# Shaping a nanobody against an Asp23/Gls24 family protein

The target is an Asp23/Gls24 family envelope stress response protein from Corynebacterium. Its site combines helices, strands and loops, with a hydrophobic patch bordered by charged side chains.

Target sequence: MSDSVESPTTRFELDAPAAHRIVEAVLGTQGVAKLHAGSFGEVSLLYPGQRIAGLKRPNPRDDRHLEVHIVFDMAEQVPVKDVAEGARAAALEACSELSRVDVVVADAISSALDTNKE

Starting nanobody (VHH): QVQLVESGGGSVQAGGSLRLSCAASGSISDFASMGWFRQAPGKEREGVAALLEFVGKTYYADSVKGRFTVSLDNAKNTVYLQMNSLKPEDTALYYCAAALRYRPNQLDPSNYNYWGQGTQVTVSA

Modelled complex:
């Protein structure tokens, strides 16, 4: 079988624009309230001049494997595992170069509990 | 529960600057976003600027882009709105608001759960 190694110009590196597309897709998932930066802010991707909280590469040498930390919104009444699966699928769809996305449900809130809107 | 208190409003001549502050009683990291809104007499409340806390992404109304800057100081648990090159049409009651969860339209007032009582900004010609 011929060597099908792609040229260097098709090599995938998870850049800031792709990370932002992934964030937007995950945030658009039903039941996701926001991303979670970890207890000490340790869950993040760092780019020149910006930090994207809630995304992590478990292996820094593998740009195709991403870990996504989310906060679950209980008010939407979607089972938490369906929320996690939706977030995983949304990330994969937003960036087809990813081969694996793991979702950590780091916390929960209820958007229906606090209303002081006038 | 959550309280937001704006300060820094006042009167200024056109071309001047003001910095608004919004102090939150709870940790700002507990919110998905913080926003600044304004309402002029006889007009609907409109979004001015917003900040999506966990990525630091900012959003601005077209009428204020390049003149206003929203920022966050986590240590002081305070959100700022730096307003430069002020115009008479910026005259309004300015509100700070916080959202518990992300929604796509960051400048839409209906997406915000908590509101301050507002601080007046008056810009004379």
């Amino acid at each position: 079988m011929s060597d099908s190694v792609e040229s260097p110009t098709t090599r995938f590196e998870l850049d800031a624009p792709a990370a932002h597309r992934i964030v937007e897709a995950v945030l658009g998932t039903q039941g996701v309230a926001k991303l979670h930066a970890g207890s000490f802010g340790e869950v993040s991707l760092l780019y020149p001049g910006q930090r994207i909280a809630g995304l992590k590469r478990p292996n820094p040498r593998d740009d195709r494997h991403l870990e996504v930390h989310i906060v679950f919104d209980m008010a939407e009444q979607v089972p938490v595992k369906d929320v996690a699966e939706g977030a995983r699928a949304a990330a994969l769809e937003a960036c087809s170069e990813l081969s694996r996305v793991d979702v950590v449900v780091a916390d929960a809130i209820s958007s229906a509990l606090d209303t002081n809107k006038e | 529960q959550v309280q937001l208190v704006e300060s820094g409003g006042g009167s200024v001549q056109a071309g001047g600057s003001l910095r608004l502050s919004c102090a939150a009683s709870g940790s700002i990291s507990d919110f998905a976003s913080m926003g600044w809104f304004r309402q002029a007499p006889g007009k609907e409340r409109e979004g001015v600027a917003a900040l999506l806390e966990f990525v630091g992404k900012t959003y601005y109304a077209d009428s204020v882009k390049g003149r206003f800057t929203v920022s966050l100081d986590n240590a002081k648990n305070t959100v700022y709105l730096q307003m430069n090159s002020l115009k008479p049409e910026d005259t309004a009651l300015y509100y700070c608001a916080a959202a518990l969860r992300y929604r796509p339209n960051q400048l839409d007032p209906s997406n915000y759960n908590y509101w301050g009582q507002g601080t007046q900004v008056t810009v004379s010609a």

Numbering is sequential along each chain, not by an antibody scheme. All structures and outcomes here are computed predictions, untested by experiment.

At the start, the binder's CDR1 loop lies against target K34. In CDR2, F54 and V55 cover hydrophobic surface around target V23, and K57 pairs with target E24. In CDR3, Y102 rests on target L27, while R101 forms salt bridges with target D73 and E76.

## Design 1

What happens when V55D puts an acid into CDR2?

Result: The design ranks better, and V55D is carried forward. Valine lay against target V23 and I52, whereas aspartate meets target H20 and hydrogen-bonds to it. Binder E53 also gains a salt bridge with target K34, and F54 reaches target I52. A carboxylate suits histidine, though these neighbouring gains may contribute too.

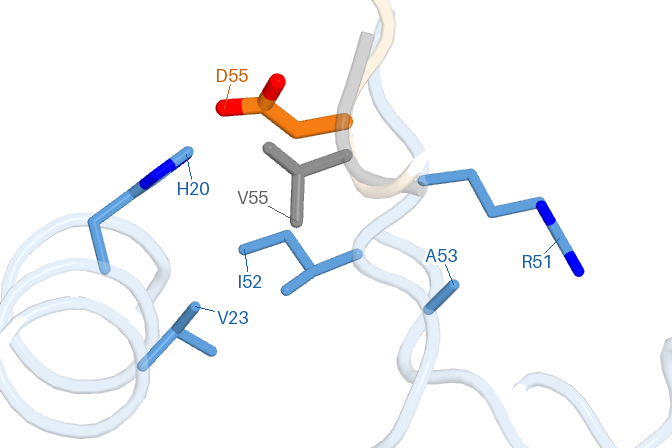
V55D, with the old side chain gray, the new one orange, and target H20, V23, R51, I52 and A53 blue. These views use one predicted model apiece and draw its polar contacts as dashes; only those that persist from model to model count as bonds in the text.

## Design 2

How does Y102R, a replacement in CDR3, fare?

Result: It ranks far worse than the best design so far and is dropped. Tyrosine lay on target L27 and shared a backbone hydrogen bond with target A33. The variant cannot be placed reliably, perhaps because charged arginine is a poor partner for leucine.

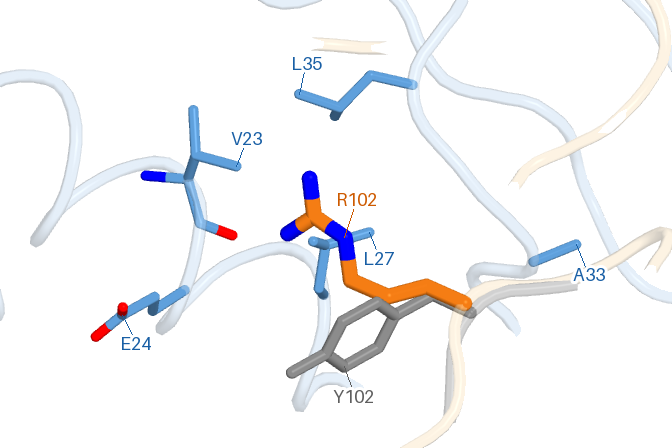
Y102R near target V23, E24, L27, A33 and L35.

## Design 3

What comes of changing every CDR at once, with D30N, F54W and L100K?

Result: Predicted affinity is higher, and all three are kept. The binder shifts. W54 retains phenylalanine's contacts with target L27 and L35 but trades V23, I52 and the backbone bond to A53 for packing against K34 and A53. Position 100 moves from target D114 to S111, while position 30 stays peripheral. Binder F31 gains a backbone hydrogen bond to target K34, and D55 leaves target H20. No single replacement can take the credit.

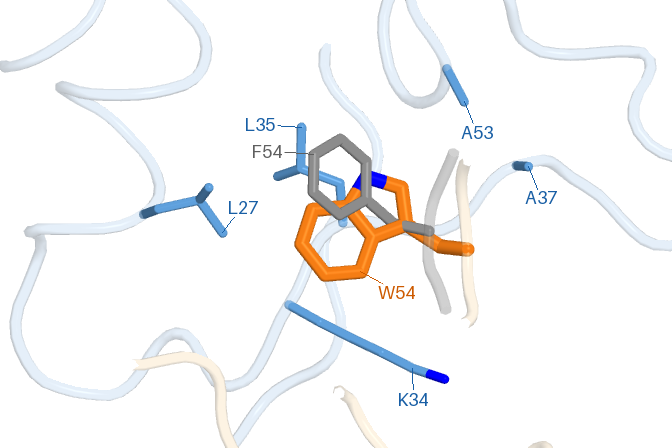
F54W with target L27, K34, L35, A37 and A53.

## Design 4

What does W54T, a much smaller side chain, do?

Result: The rank is about the same, so W54 stays. In a shifted pose, threonine keeps target L35, exchanges L27 and K34 for V23, and restores the backbone bond to A53. Binder D55 regains target H20, while F31, K100 and Y114 lose contacts. The gains and losses may cancel.

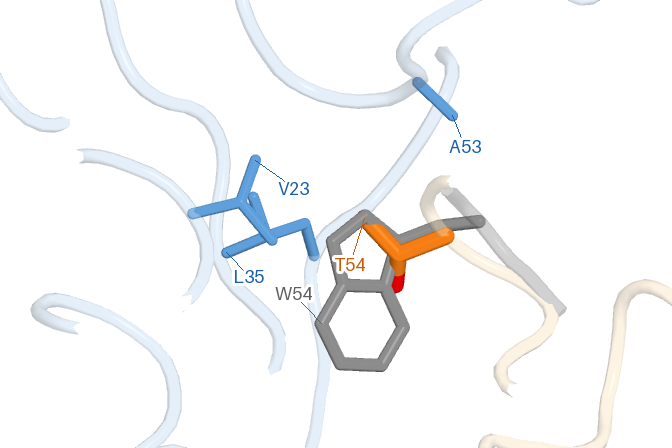
W54T with target V23, L35 and A53.

## Design 5

How do K57S and Y114W act together?

Result: The modelled interaction gets far weaker, and neither is kept. Binder Y114 lay against target L113 and D114, while K57 no longer had a steady partner. With no dependable pose for the variant, the contacts cannot say which replacement is responsible.

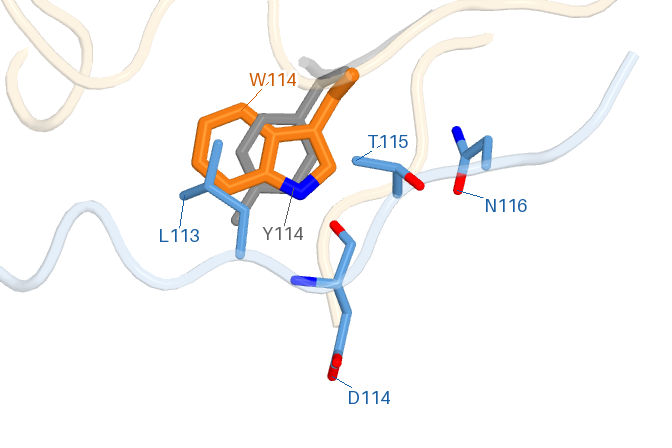
Y114W near target L113, D114, T115 and N116.

## Design 6

What follows from combining S29R, F31W and Y102L?

Result: This design is far inferior by the score and is discarded. The binder sits differently, and positions 29 and 31 lose their backbone hydrogen bonds to target K34. L102 touches target E24 and L27, its backbone now bonding to L27 instead of A33. Losing these attachments to the strand plausibly hurts, but the replacements cannot be separated.

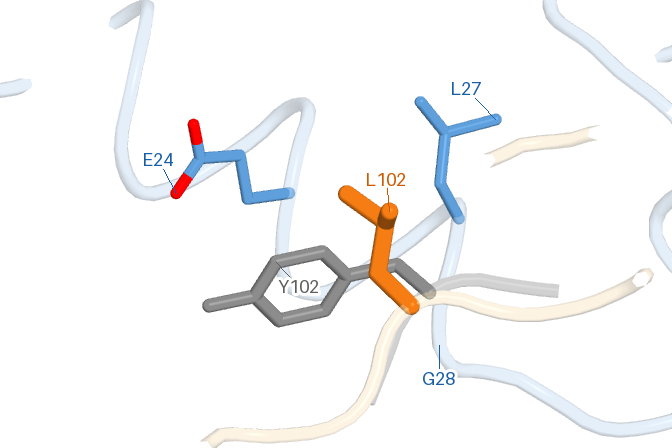
Y102L with target E24, L27 and G28.

## Design 7

Where does Y102K rank on its own?

Result: It ranks far worse, so tyrosine stays. As with arginine, no reliable pose emerges. Lysine probably cannot reproduce the ring's fit against target L27, which may also hold the backbone in place beside target A33.

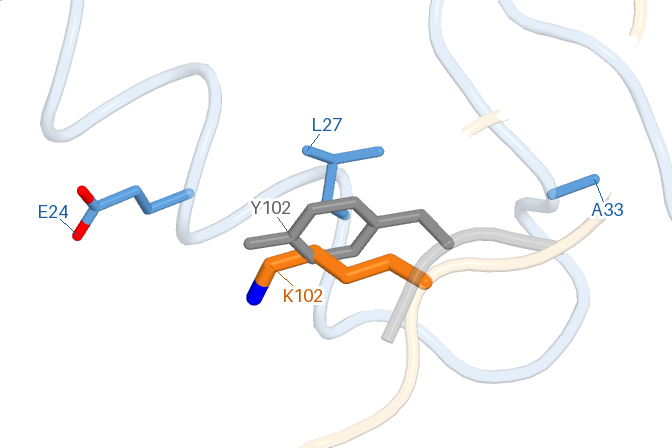
Y102K near target E24, L27 and A33.

## Design 8

What is the effect of S29L with R101K?

Result: The modelled interaction gets stronger, making this the best design so far. L29 keeps serine's backbone bond to target K34 and adds contact with target F40, a natural hydrophobic partner. K101 preserves arginine's salt bridges to target D73 and E76 but leaves S111. As the binder shifts, W54 moves from target K34 and L35 to H20, V23 and E24, and binder F31 loses its bond to K34. Either replacement, or both, could drive the gain.

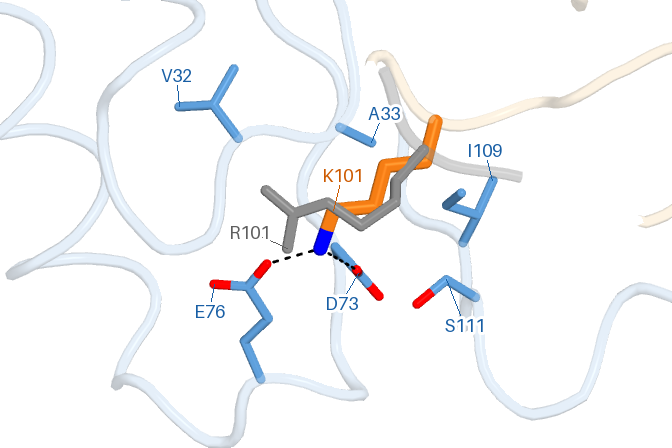
R101K with target V32, A33, D73, E76, I109 and S111.

## Design 9

How does the binder respond to G56E, K57S and N105Q?

Result: Predicted affinity is far lower, and all three are dropped. None of the original residues steadily touched the target, and the variant has no trustworthy pose, so contacts offer no explanation. K57S also appeared in design 5, which makes it a suspect without isolating it.

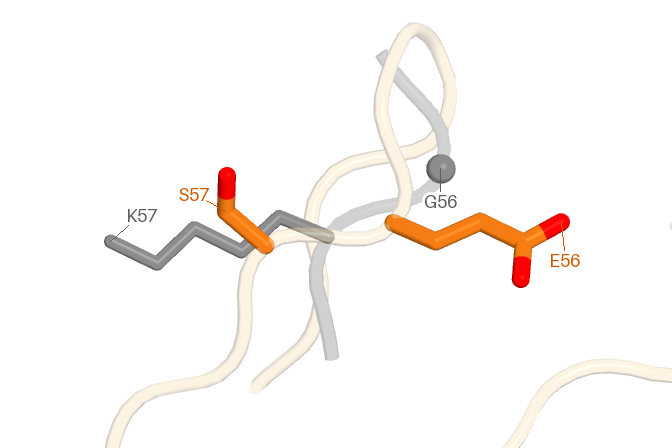
The binder replacements K57S and G56E.

## Design 10

What does F31E, an acid near target K34, change?

Result: Predicted affinity is essentially unchanged, and F31 stays. Like phenylalanine, glutamate only grazes target K34, so the opposite charges yield no salt bridge. Binder K100 loses contact with target I109 at no evident cost.

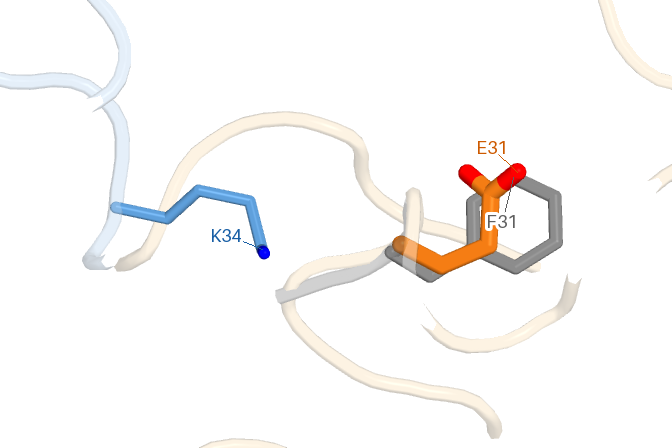
F31E beside target K34.

## Design 11

What if F31E comes with Y112F?

Result: The pair is inferior by the score and is set aside. E31 again only brushes target K34, and binder K100 again leaves target I109. Since F31E alone was neutral, suspicion falls on Y112F, although neither ring at 112 steadily touches the target.

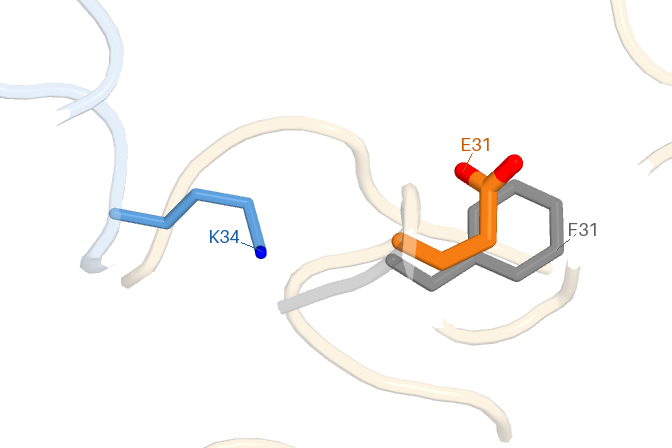
F31E next to target K34.

## Design 12

How does G56E fare alone?

Result: It ranks about level with the best design so far and is not adopted. Neither residue has a steady partner, but the binder shifts: W54 returns from target H20 and V23 to K34 and L35. Binder F31 regains its bond to target K34, and L29 leaves target F40. The loss in design 9 therefore seems to involve K57S, N105Q or the combination.

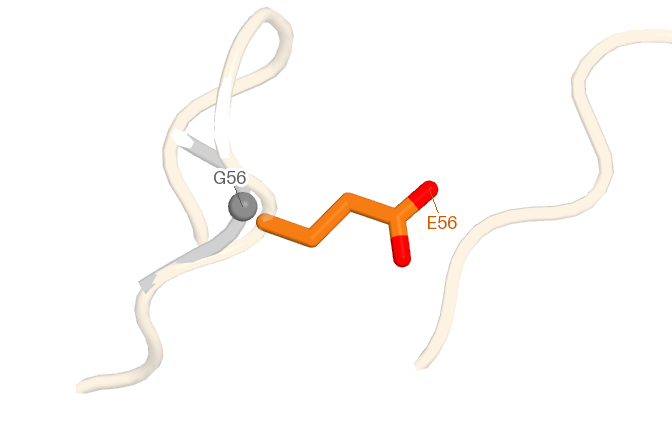
The binder replacement G56E.

## Design 13

What do N30M and W54Y bring?

Result: The modelled interaction stays about as strong, and neither is carried forward. Position 30 skims target K34 before and after. Y54 gives up target H20 and E24 but keeps V23, L27, I52 and the backbone bond to A53, while binder D55 gains a hydrogen bond to H20. The smaller ring apparently covers the hydrophobic patch adequately.

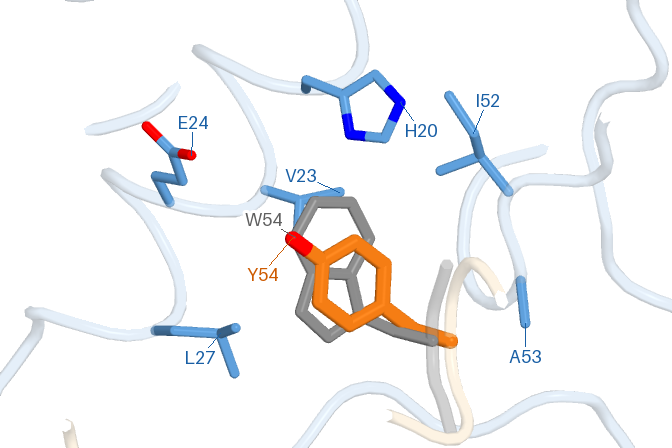
W54Y with target H20, V23, E24, L27, I52 and A53.

## Design 14

What does Y112F do by itself?

Result: Predicted affinity is lower, so Y112 stays. Position 112 has no lasting target contact either way, yet binder W54 loses target E24 and K100 loses target I109. The tyrosine hydroxyl may help shape CDR3, though the contacts do not establish this.

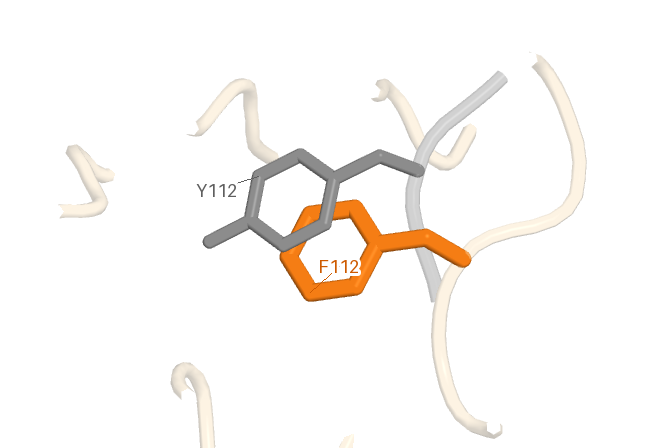
The binder replacement Y112F.

## Design 15

How does F31E combine with S33A?

Result: The design ranks worse and is dropped. Position 31 still hardly reaches target K34, and binder position 33 has no steady target partner before or after, but L29 loses target F40. Given design 10, S33A is the likelier cause, perhaps through a change in the shape of CDR1.

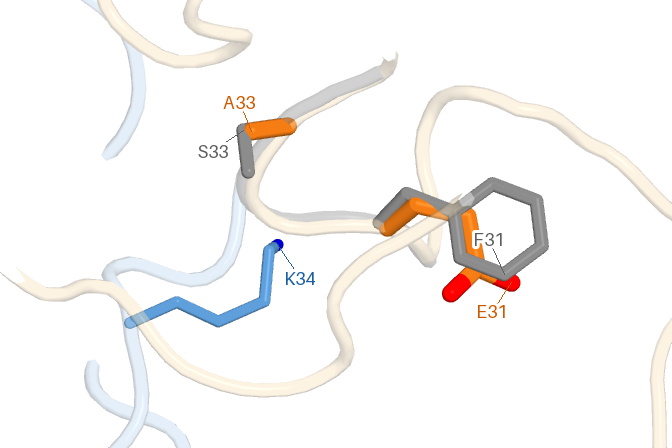
F31E and S33A with target K34.

## Design 16

What happens with F31W and W54L?

Result: The modelled interaction gets far weaker, and both are rejected. L54 touches target L35 and A53, abandoning the helix around V23, along with I52 and the backbone bond to A53. Binder W31 and K101 gain hydrogen bonds to target K34 and V32 respectively, but L29 loses target K34 and F40. Threonine was tolerated at 54 in an earlier background, so smaller size alone is an unlikely explanation, and F31W may contribute.

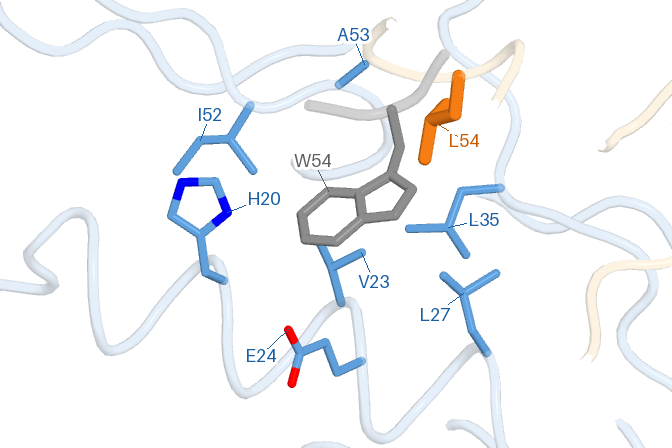
W54L with target H20, V23, E24, L27, L35, I52 and A53.

## The overall best design

Design 8 is the overall best, carrying S29L, D30N, F54W, V55D, L100K and R101K. It ranks far better than the start, and its interface is predicted with confidence.

Final sequence: QVQLVESGGGSVQAGGSLRLSCAASGSILNFASMGWFRQAPGKEREGVAALLEWDGKTYYADSVKGRFTVSLDNAKNTVYLQMNSLKPEDTALYYCAAAKKYRPNQLDPSNYNYWGQGTQVTVSA

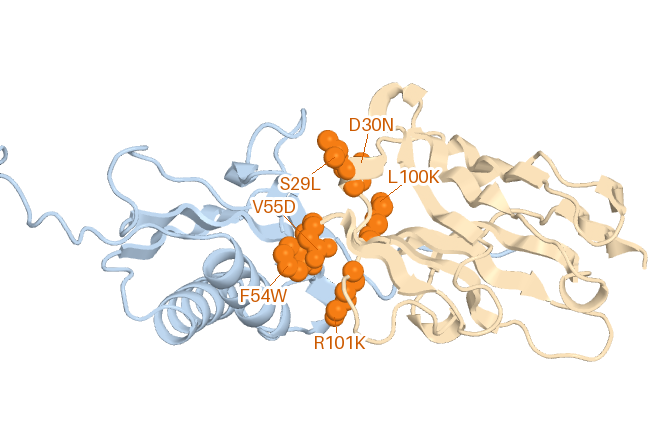
The final complex, with the target pale blue, the binder pale orange and side chains that differ from the start as orange spheres.

## What this target wants

The predictions favor covering the hydrophobic patch at target V23, L27 and I52 while bonding to the backbone at target A33 and A53. Binder positions 54 and 102 do this work. Tyrosine is preferred at 102. Position 54 is more permissive: tryptophan serves, and designs with tyrosine or threonine held level, both with the backbone bond to A53.

Around that patch, the models favor complementary partners: acids at binder 53 and 55 for target K34 and H20, and a positive side chain at 101 for target D73 and E76. Binder L29 adds hydrophobic contact with target F40, K100 lies on target I109 and D114, and binder V2 and residues 113 to 115 hold the target's tail from D114 to K117. Of the retained replacements, only V55D was tested alone.

The predictions argue against a positive charge at 102 and against removing the hydroxyl of Y112. They also suggest caution with K57S, F31W and S33A, each seen only in combinations that ranked lower. Even a binder residue with no steady target contact can matter to predicted affinity.